Student: The target is a PPM-type phosphatase domain-containing protein from Prolixibacter: MGKAEKHKYLGEKRKLSYITGSVKGIQRERNQDRVYILDEPGYHLFIIFDGVSSYPESYRYIETFMEFLEEYHHEWLGKEKNGLGQLLYLAYLHCRKTFVAGSTTISALFIPDEKQLPEMISIGDSRIYAFRRKNMVSLTEDDNVPEMPNILTRWVGHDYLSAEDFRPVEVAIDKQFLLCSDGFYSVMEQSHEAFYPTLKLPELERVREELHRLMEGNNSDDASYILVRMG

The starting design is a 74-residue minibinder: MEEKLLKIAGESKNPRATKEGKRLVSMLLHQAEYGGTLEVVREDGERVLFKDATEEEREQYFVFILELFLKKFQ

Here is the predicted structure of the unmutated complex.
């Protein structure tokens, strides 16, 4: 792609590696989670979509959202001033015109060139964690009812979000990030002692293999993740 | 249903709670209209499709959700 040329005032692309996994829930007929990744000359974009299962068109909603991102991301990202929020908001506007009965959560992590800080946008109950020296912390707050966490109070769909909902939050550079759907972190929280050391293993293929073993037979809901390791 | 839910949200003394509560009402009603597999939980814990529940059960469930949500703003 020739349009992603290095700009005079931009830093180099940040070095990172990543792994992903997405597994249909034991109790699900179809996996409605989606992992989306842009790996471009000057940036990465990582997104977990978790389709709102009560809506019959969520799969197509997400597909159309991703198609919009694929076609238009270069107009907004890889710039001295990136427009992550504008890009996602426009994708939302595009999708709401087409799919009245489709909805999704979105957790997005944008890692630009070295001169800019990462940004995130999270709507719904998918999560983004950062790994600190001795722990991992959630960077996101769930949009749900705490007493009944499977009940969402905000999601991407219909005509009730504004540009304000897509305002990015800057995040600090950390050694690694975990993006995941609730099917993943529900199992992780039941087995903290096994998951945390696994996520810290030095070889990412070993992490992927062991995560599969820990999840197998235990995820009632669709479970998806992206583990991003800086450096 | 809509009138009752909007009244509950409007009774909040916190303007942000009123705004967010009314938005949640709109999103819940949209989900009720277009969410083909939406379920409600009855008082005994039984899960049933929203469309198979009585109007009273539907309303009670949404009132319950809205009231729990609004507690976040207290």
């Amino acid at each position: 792609m020739g349009k992603a040329e290095k700009h005079k005032y931009l830093g180099e692309k940040r070095k990172l590696s990543y792994i992903t996994g997405s597994v249909k829930g034991i109790q699900r007929e179809r996996n409605q989670d989606r992992v989306y990744i842009l790996d471009e000359p000057g940036y990465h974009l990582f997104i977990i979509f978790d389709g709102v299962s009560s809506y019959p068109e969520s799969y197509r909603y997400i597909e159309t959202f991703m198609e919009f991102l694929e076609e238009y991301h270069h107009e907004w990202l890889g710039k001295e001033k990136n427009g992550l929020g504008q890009l996602l908001y426009l994708a939302y506007l595009h999708c709401r015109k087409t799919f009245v009965a489709g909805s999704t959560t979105i957790s997005a992590l944008f890692i630009p060139d070295e001169k800019q800080l990462p940004e995130m946008i999270s709507i719904g109950d998918s999560r983004i964690y950062a790994f600190r020296r001795k722990n991992m912390v959630s960077l996101t707050e769930d949009d749900n009812v705490p007493e009944m966490p499977n009940i969402l109070t905000r999601w991407v769909g219909h005509d009730y979000l504004s540009a304000e909902d897509f305002r990015p939050v800057e995040v600090a550079i950390d050694k690694q990030f975990l993006l995941c759907s609730d099917g993943f972190y529900s199992v992780m929280e039941q087995s903290h002692e096994a998951f945390y050391p696994t996520l810290k293993l030095p070889e990412l293929e070993r992490v992927r293999e062991e995560l599969h073993r820990l999840m197998e037979g235990n995820n009632s809901d669709d479970a998806s993740y992206i583990l991003v390791r800086m450096g | 249903m809509e009138e009752k839910l909007l009244k509950i949200a409007g009774e909040s003394k916190n303007p942000r709670a009123t705004k967010e509560g009314k938005r949640l009402v709109s999103m819940l009603l949209h989900q009720a209209e277009y969410g083909g597999t939406l379920e409600v939980v009855r008082e005994d814990g039984e899960r049933v499709l929203f469309k198979d529940a009585t109007e009273e059960e539907r309303e009670q469930y949404f009132v319950f959700i809205l009231e729990l949500f609004l507690k976040k703003f207290q």

Where do they meet?

Tutor: Mostly on the target's loops. The binder's second helix and the following loop lie against target Ser54, Tyr55, Trp155 and Tyr160, while its third helix meets the stretch from Asn144 to Thr153. All the structures and binding changes here are computed, not measured.

Student: Binder Tyr34, in the second helix, rests against target Tyr55, Val100 and Ala101. Which is predicted to bind more tightly, Tyr34Ile or the parent, meaning the best design so far?

Tutor: Neither; they look equivalent, so the parent stays. Isoleucine touches target Tyr55 and Pro56, and binder His30, Gln31 and Thr37 lose hydrogen bonds involving backbone atoms. The new packing may offset those losses.

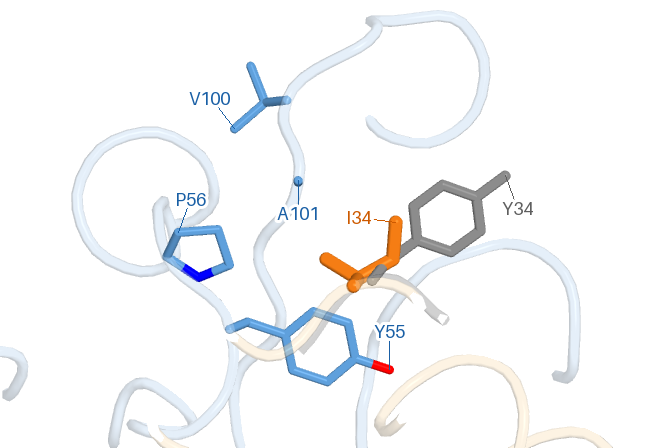
Tyr34Ile, with the old side chain in gray, the new one in orange, and target Tyr55, Pro56, Val100 and Ala101 in blue. Only one of the repeated predictions is pictured each time, with dashes for its possible hydrogen bonds; the text follows the consensus of the predictions, so the two can differ.

Student: Gly36, in the binder's loop, makes a backbone-to-backbone hydrogen bond with target Ser54. What's Gly36Asn expected to do to binding?

Tutor: Likely nothing. Asparagine keeps that bond, which needs no side chain, and reaches target Pro56 without apparent benefit.

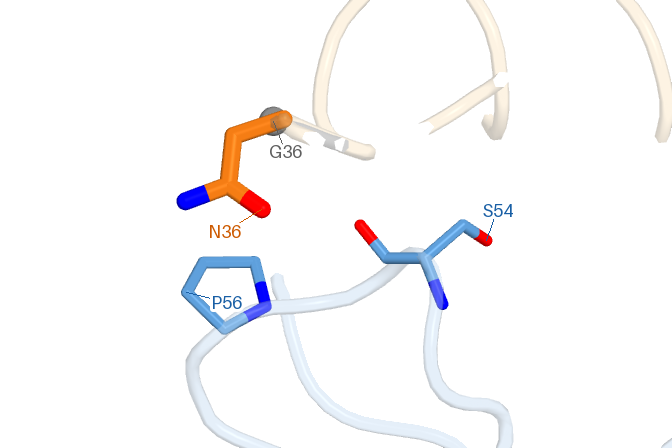
Gly36Asn beside target Ser54 and Pro56.

Student: Binder Gln31, in the second helix, hydrogen-bonds to target Ser54 and lies against Tyr55 and Trp155, with a backbone bond to Tyr55 too. How does Gln31Lys stack up against the parent on predicted binding?

Tutor: Roughly level. The Ser54 bond goes, as do contacts from binder Ser26 and Lys72. Lysine preserves the Tyr55 and Trp155 interactions, suggesting its long carbon chain is an adequate substitute against those rings.

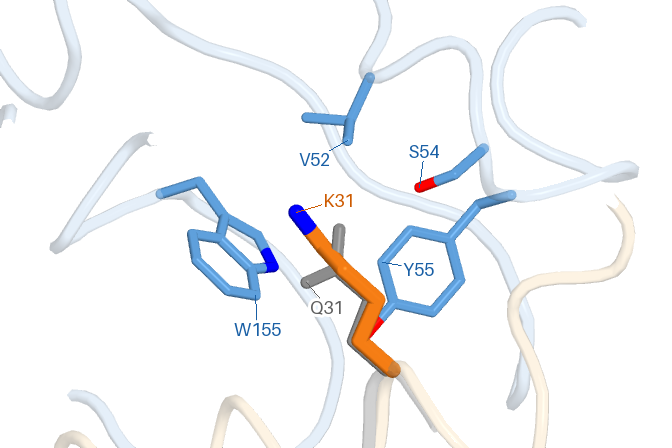
Gln31Lys with target Ser54, Tyr55 and Trp155.

Student: On the same helix, binder Met27 nestles among target Arg154, Trp155 and Tyr160. Compare Met27Val with the parent: which is modelled as binding more tightly?

Tutor: The parent is. Of those partners, valine keeps only Trp155. It is probably too short to span the site, and extra packing from the binder's third helix doesn't make up the difference.

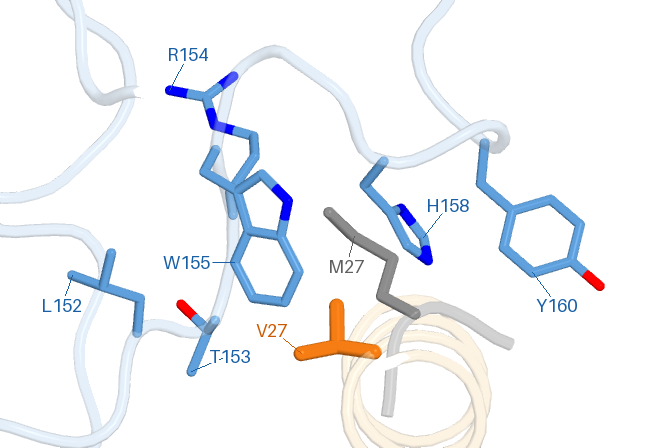
Met27Val among target Arg154, Trp155 and Tyr160.

Student: Leu68, in the binder's third helix, touches target Val145 and Glu147. What's the predicted effect of Leu68Gln on binding?

Tutor: It likely enhances it, and this mutant becomes the parent. Glutamine keeps only the Val145 contact, so the contacts don't explain the gain. Perhaps a polar side chain is more comfortable near the target's charged Glu147.

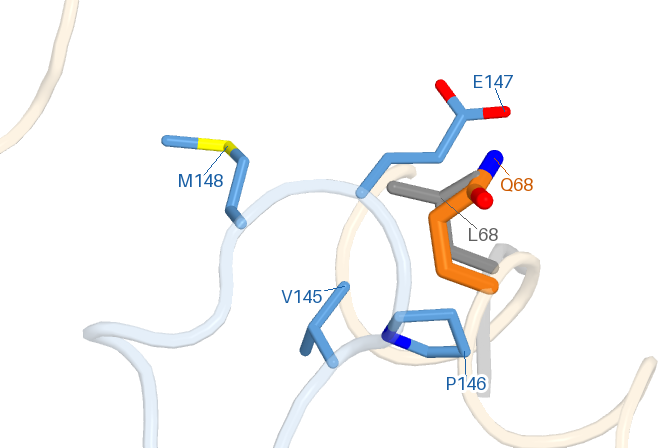
Leu68Gln beside target Val145, Pro146, Glu147 and Met148.

Student: Binder His30, in the second helix, hydrogen-bonds to target Tyr55 and the Val100 backbone, and sits against Tyr55, His158 and Tyr160. Where does His30Asn stand against the new parent?

Tutor: Behind it on predicted binding. Asparagine still bonds to Tyr55 and touches Tyr160, but no longer engages His158 or Val100. Giving up both with nothing in return may be the cost.

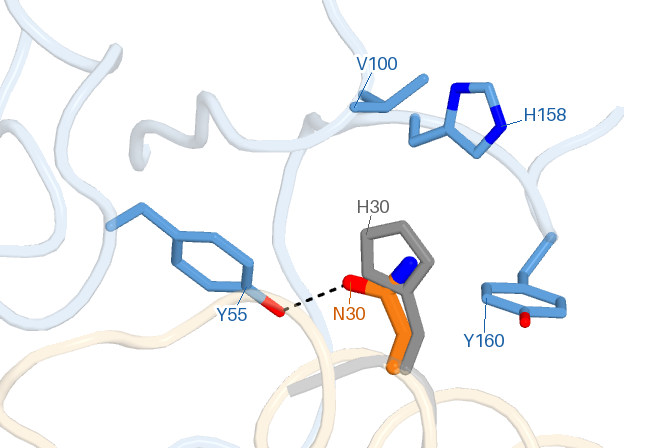
His30Asn with target Tyr55, Val100, His158 and Tyr160.

Student: Back to binder Tyr34, against target Tyr55, Val100 and Ala101. Between Tyr34Phe and the parent, which has the tighter computed binding?

Tutor: Neither stands out. Phenylalanine keeps the same partners, so the tyrosine hydroxyl appears dispensable. Tyr34 stays.

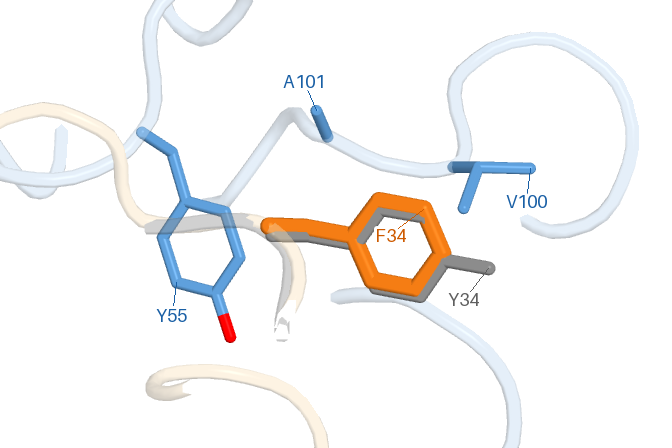
Tyr34Phe beside target Tyr55, Val100 and Ala101.

Student: Now Gly35Leu, Gly36Phe, Gln68Arg and Lys72Gln together. In the binder's loop, Gly35 grazes target Ser54 and Tyr55, and Gly36 bonds to Ser54. In its third helix, Gln68 touches target Val145, while Lys72 meets Pro146 and hydrogen-bonds to the Asn144 backbone. What's this set expected to do to binding?

Tutor: Likely diminish it greatly. The mutant can't be placed reliably on the target, so its contacts are unknown. Replacing flexible glycines with bulky residues might distort the loop, but no single mutation can be blamed.

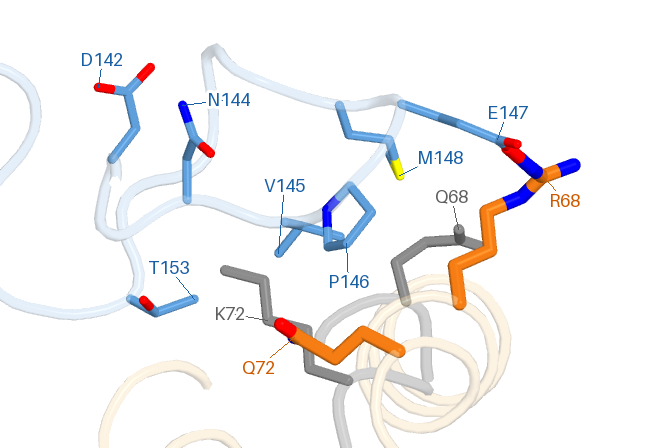
Gln68Arg and Lys72Gln with target Asn144, Val145, Pro146 and Glu147.

Student: Gly36Met alone replaces the binder glycine that bonds to target Ser54. How does it compare with the parent on modelled binding?

Tutor: It falls behind. Methionine keeps the backbone bond and touches target Pro56, just as asparagine does, so the contacts don't account for the difference. A large hydrophobic side chain may suit this loop less than a polar one.

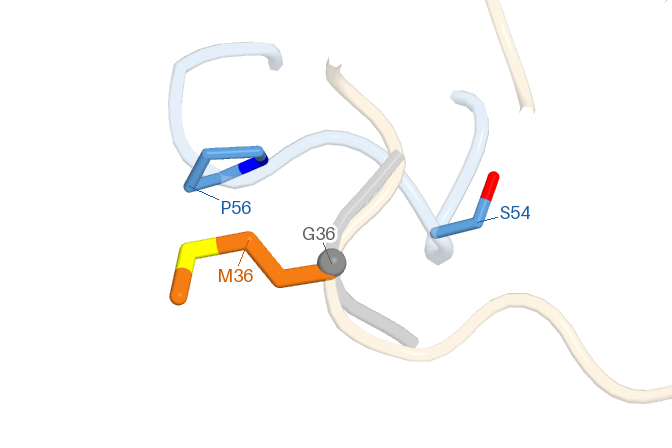
Gly36Met beside target Ser54 and Pro56.

Student: Binder Arg23, in the second helix, forms a salt bridge with target Asp165 and leans on Tyr160, though it is near the similarly charged Arg154. Which is predicted to hold the target more tightly, Arg23Asn or the parent?

Tutor: The parent. Asparagine still touches Tyr160 but loses the salt bridge, and contacts shift along both binder helices at the interface. Attraction to Asp165 probably outweighs any repulsion from Arg154.

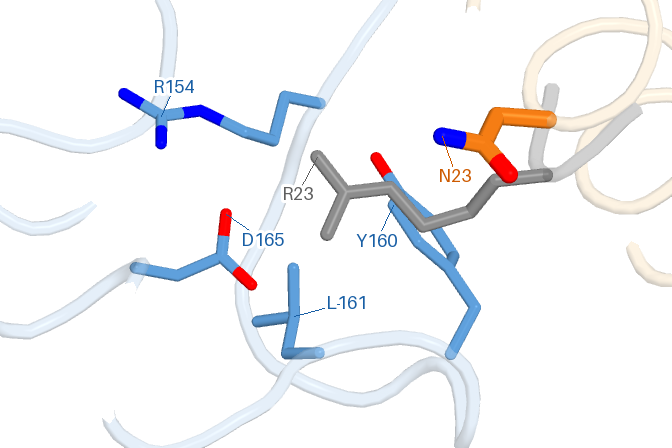
Arg23Asn with target Arg154, Tyr160 and Asp165.

Student: Return to binder Met27, among target Arg154, Trp155 and Tyr160. What's Met27Asn predicted to do to binding?

Tutor: Likely weaken it. Asparagine hydrogen-bonds to target His158 and the Thr153 backbone, and touches Trp155 and His158. Like valine, though, it loses Arg154 and Tyr160. New polar bonds seem a poor trade for methionine's long nonpolar reach.

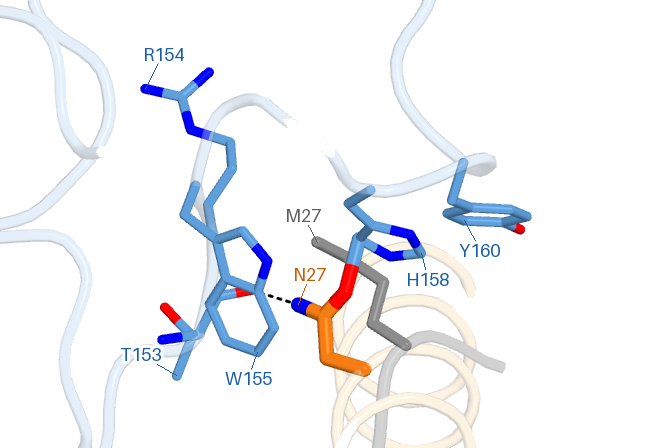
Met27Asn among target Thr153, Arg154, Trp155, His158 and Tyr160.

Student: Take Arg23Tyr, His30Ser, Gln31Tyr and Lys72Leu together. In the parent, Arg23 pairs with target Asp165, while His30, Gln31 and Lys72 hydrogen-bond to target Tyr55, Ser54 and Asn144 respectively. How does this mutant stack up?

Tutor: Far behind the parent in predicted binding, with no trustworthy bound arrangement to inspect. Removing several polar anchors at once is a plausible cause, but their effects can't be separated.

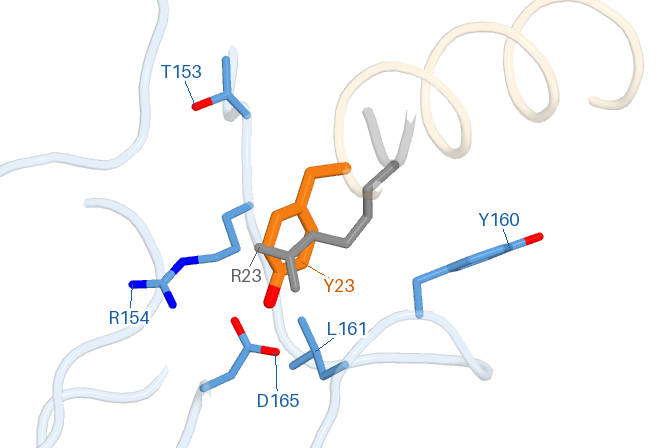
Arg23Tyr, with the mutant overlaid on the parent's pose, near target Arg154, Tyr160 and Asp165.

Student: Binder Ser26, in the second helix, touches target Tyr160. Compare Ser26Phe with the parent: which is expected to bind more tightly?

Tutor: Neither; they come out alike. Phenylalanine also rests on Tyr160, so extra bulk alone apparently isn't enough.

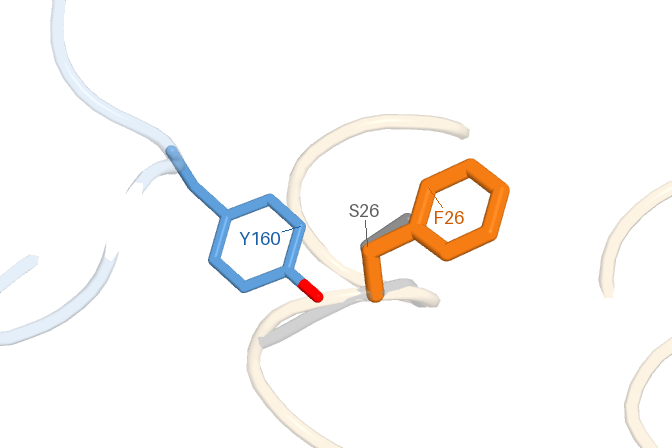
Ser26Phe beside target Tyr160.

Student: And Ser26Leu, at that same contact with target Tyr160? What's it expected to do to binding?

Tutor: Likely strengthen it, so Leu26 joins Gln68 in the parent. Leucine lies against Tyr160, and binder Arg23 gains a hydrogen bond to that residue's backbone. Its branched shape may fit the ring better than either small serine or rigid phenylalanine.

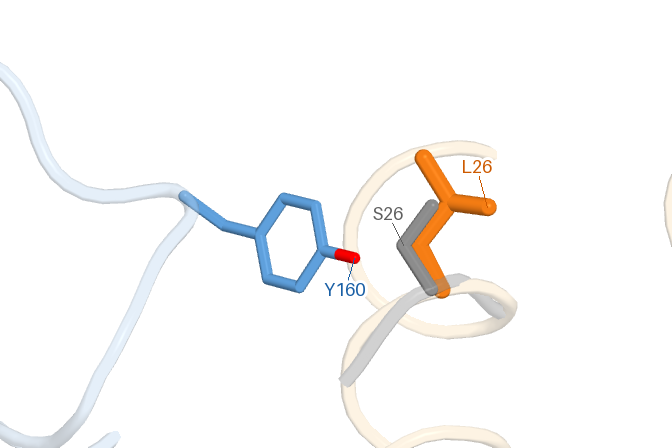
Ser26Leu beside target Tyr160.

Student: Consider Leu24Phe, His30Asp, Gly36Glu and Phe69Tyr together. Binder Leu24 and Phe69, from the second and third helices, both touch target Thr153. His30 engages target Tyr55, Val100 and His158, and Gly36 bonds to target Ser54. How does this mutant fare against the parent on predicted binding?

Tutor: It comes out ahead, and all four mutations are kept. Phe24 touches target Val145 as well as Thr153, and Tyr69 stays on Thr153. Asp30 hydrogen-bonds to target Tyr55 and His158, giving up histidine's packing and the Val100 bond. Glu36 keeps the Ser54 bond and reaches target Pro56. Elsewhere, binder Ile65 and Gln68 pick up target Met148, while Gln68 leaves Val145 and Arg23 loses its new backbone bond.

Aspartate's hold on His158, which asparagine lacks, may help, as may Phe24's broader packing, but no mutant isolates either.

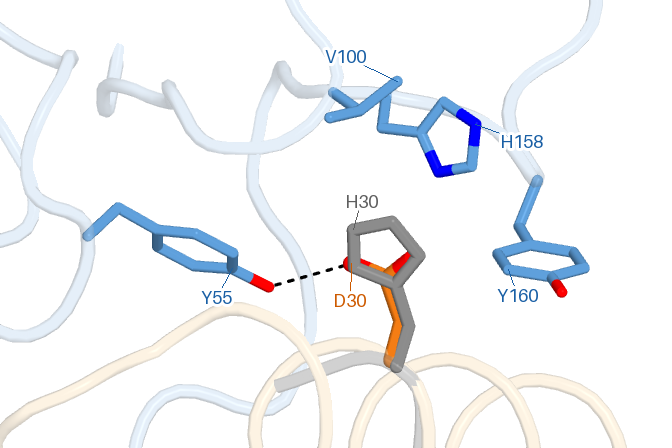
His30Asp with target Tyr55, Val100, His158 and Tyr160.

Student: Which design is best overall?

Tutor: That one, carrying Leu24Phe, Ser26Leu, His30Asp, Gly36Glu, Leu68Gln and Phe69Tyr. It is predicted to bind far better than the starting design, and its interface is modelled with confidence.

Its sequence is: MEEKLLKIAGESKNPRATKEGKRFVLMLLDQAEYGETLEVVREDGERVLFKDATEEEREQYFVFILEQYLKKFQ

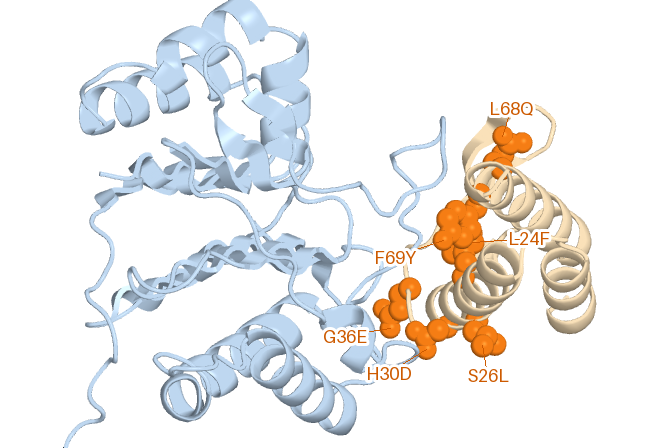
The final complex, with the target in pale blue, the binder in pale orange, and side chains that differ from the start as orange spheres.

Student: So what does this target want from a binder?

Tutor: The predictions favor a helix anchored around target Trp155 and Tyr160. On the binder, that means arginine at 23 to pair with target Asp165, leucine at 26 against Tyr160, and a long nonpolar methionine at 27. Position 30 seems to need a polar side chain that engages both target Tyr55 and His158. On the third helix, glutamine is preferred to leucine at 68. Phe24, Asp30, Glu36 and Tyr69 are supported only as a group.

Binder positions 31 and 34 tolerate substitutions that keep them against target Tyr55, and 36 accepts polar side chains while its backbone bonds to target Ser54. The predictions argue against shortening Met27, removing Arg23's salt bridge, putting asparagine at 30 or placing a large hydrophobic residue at 36, and they suggest caution about replacing several polar anchors at once.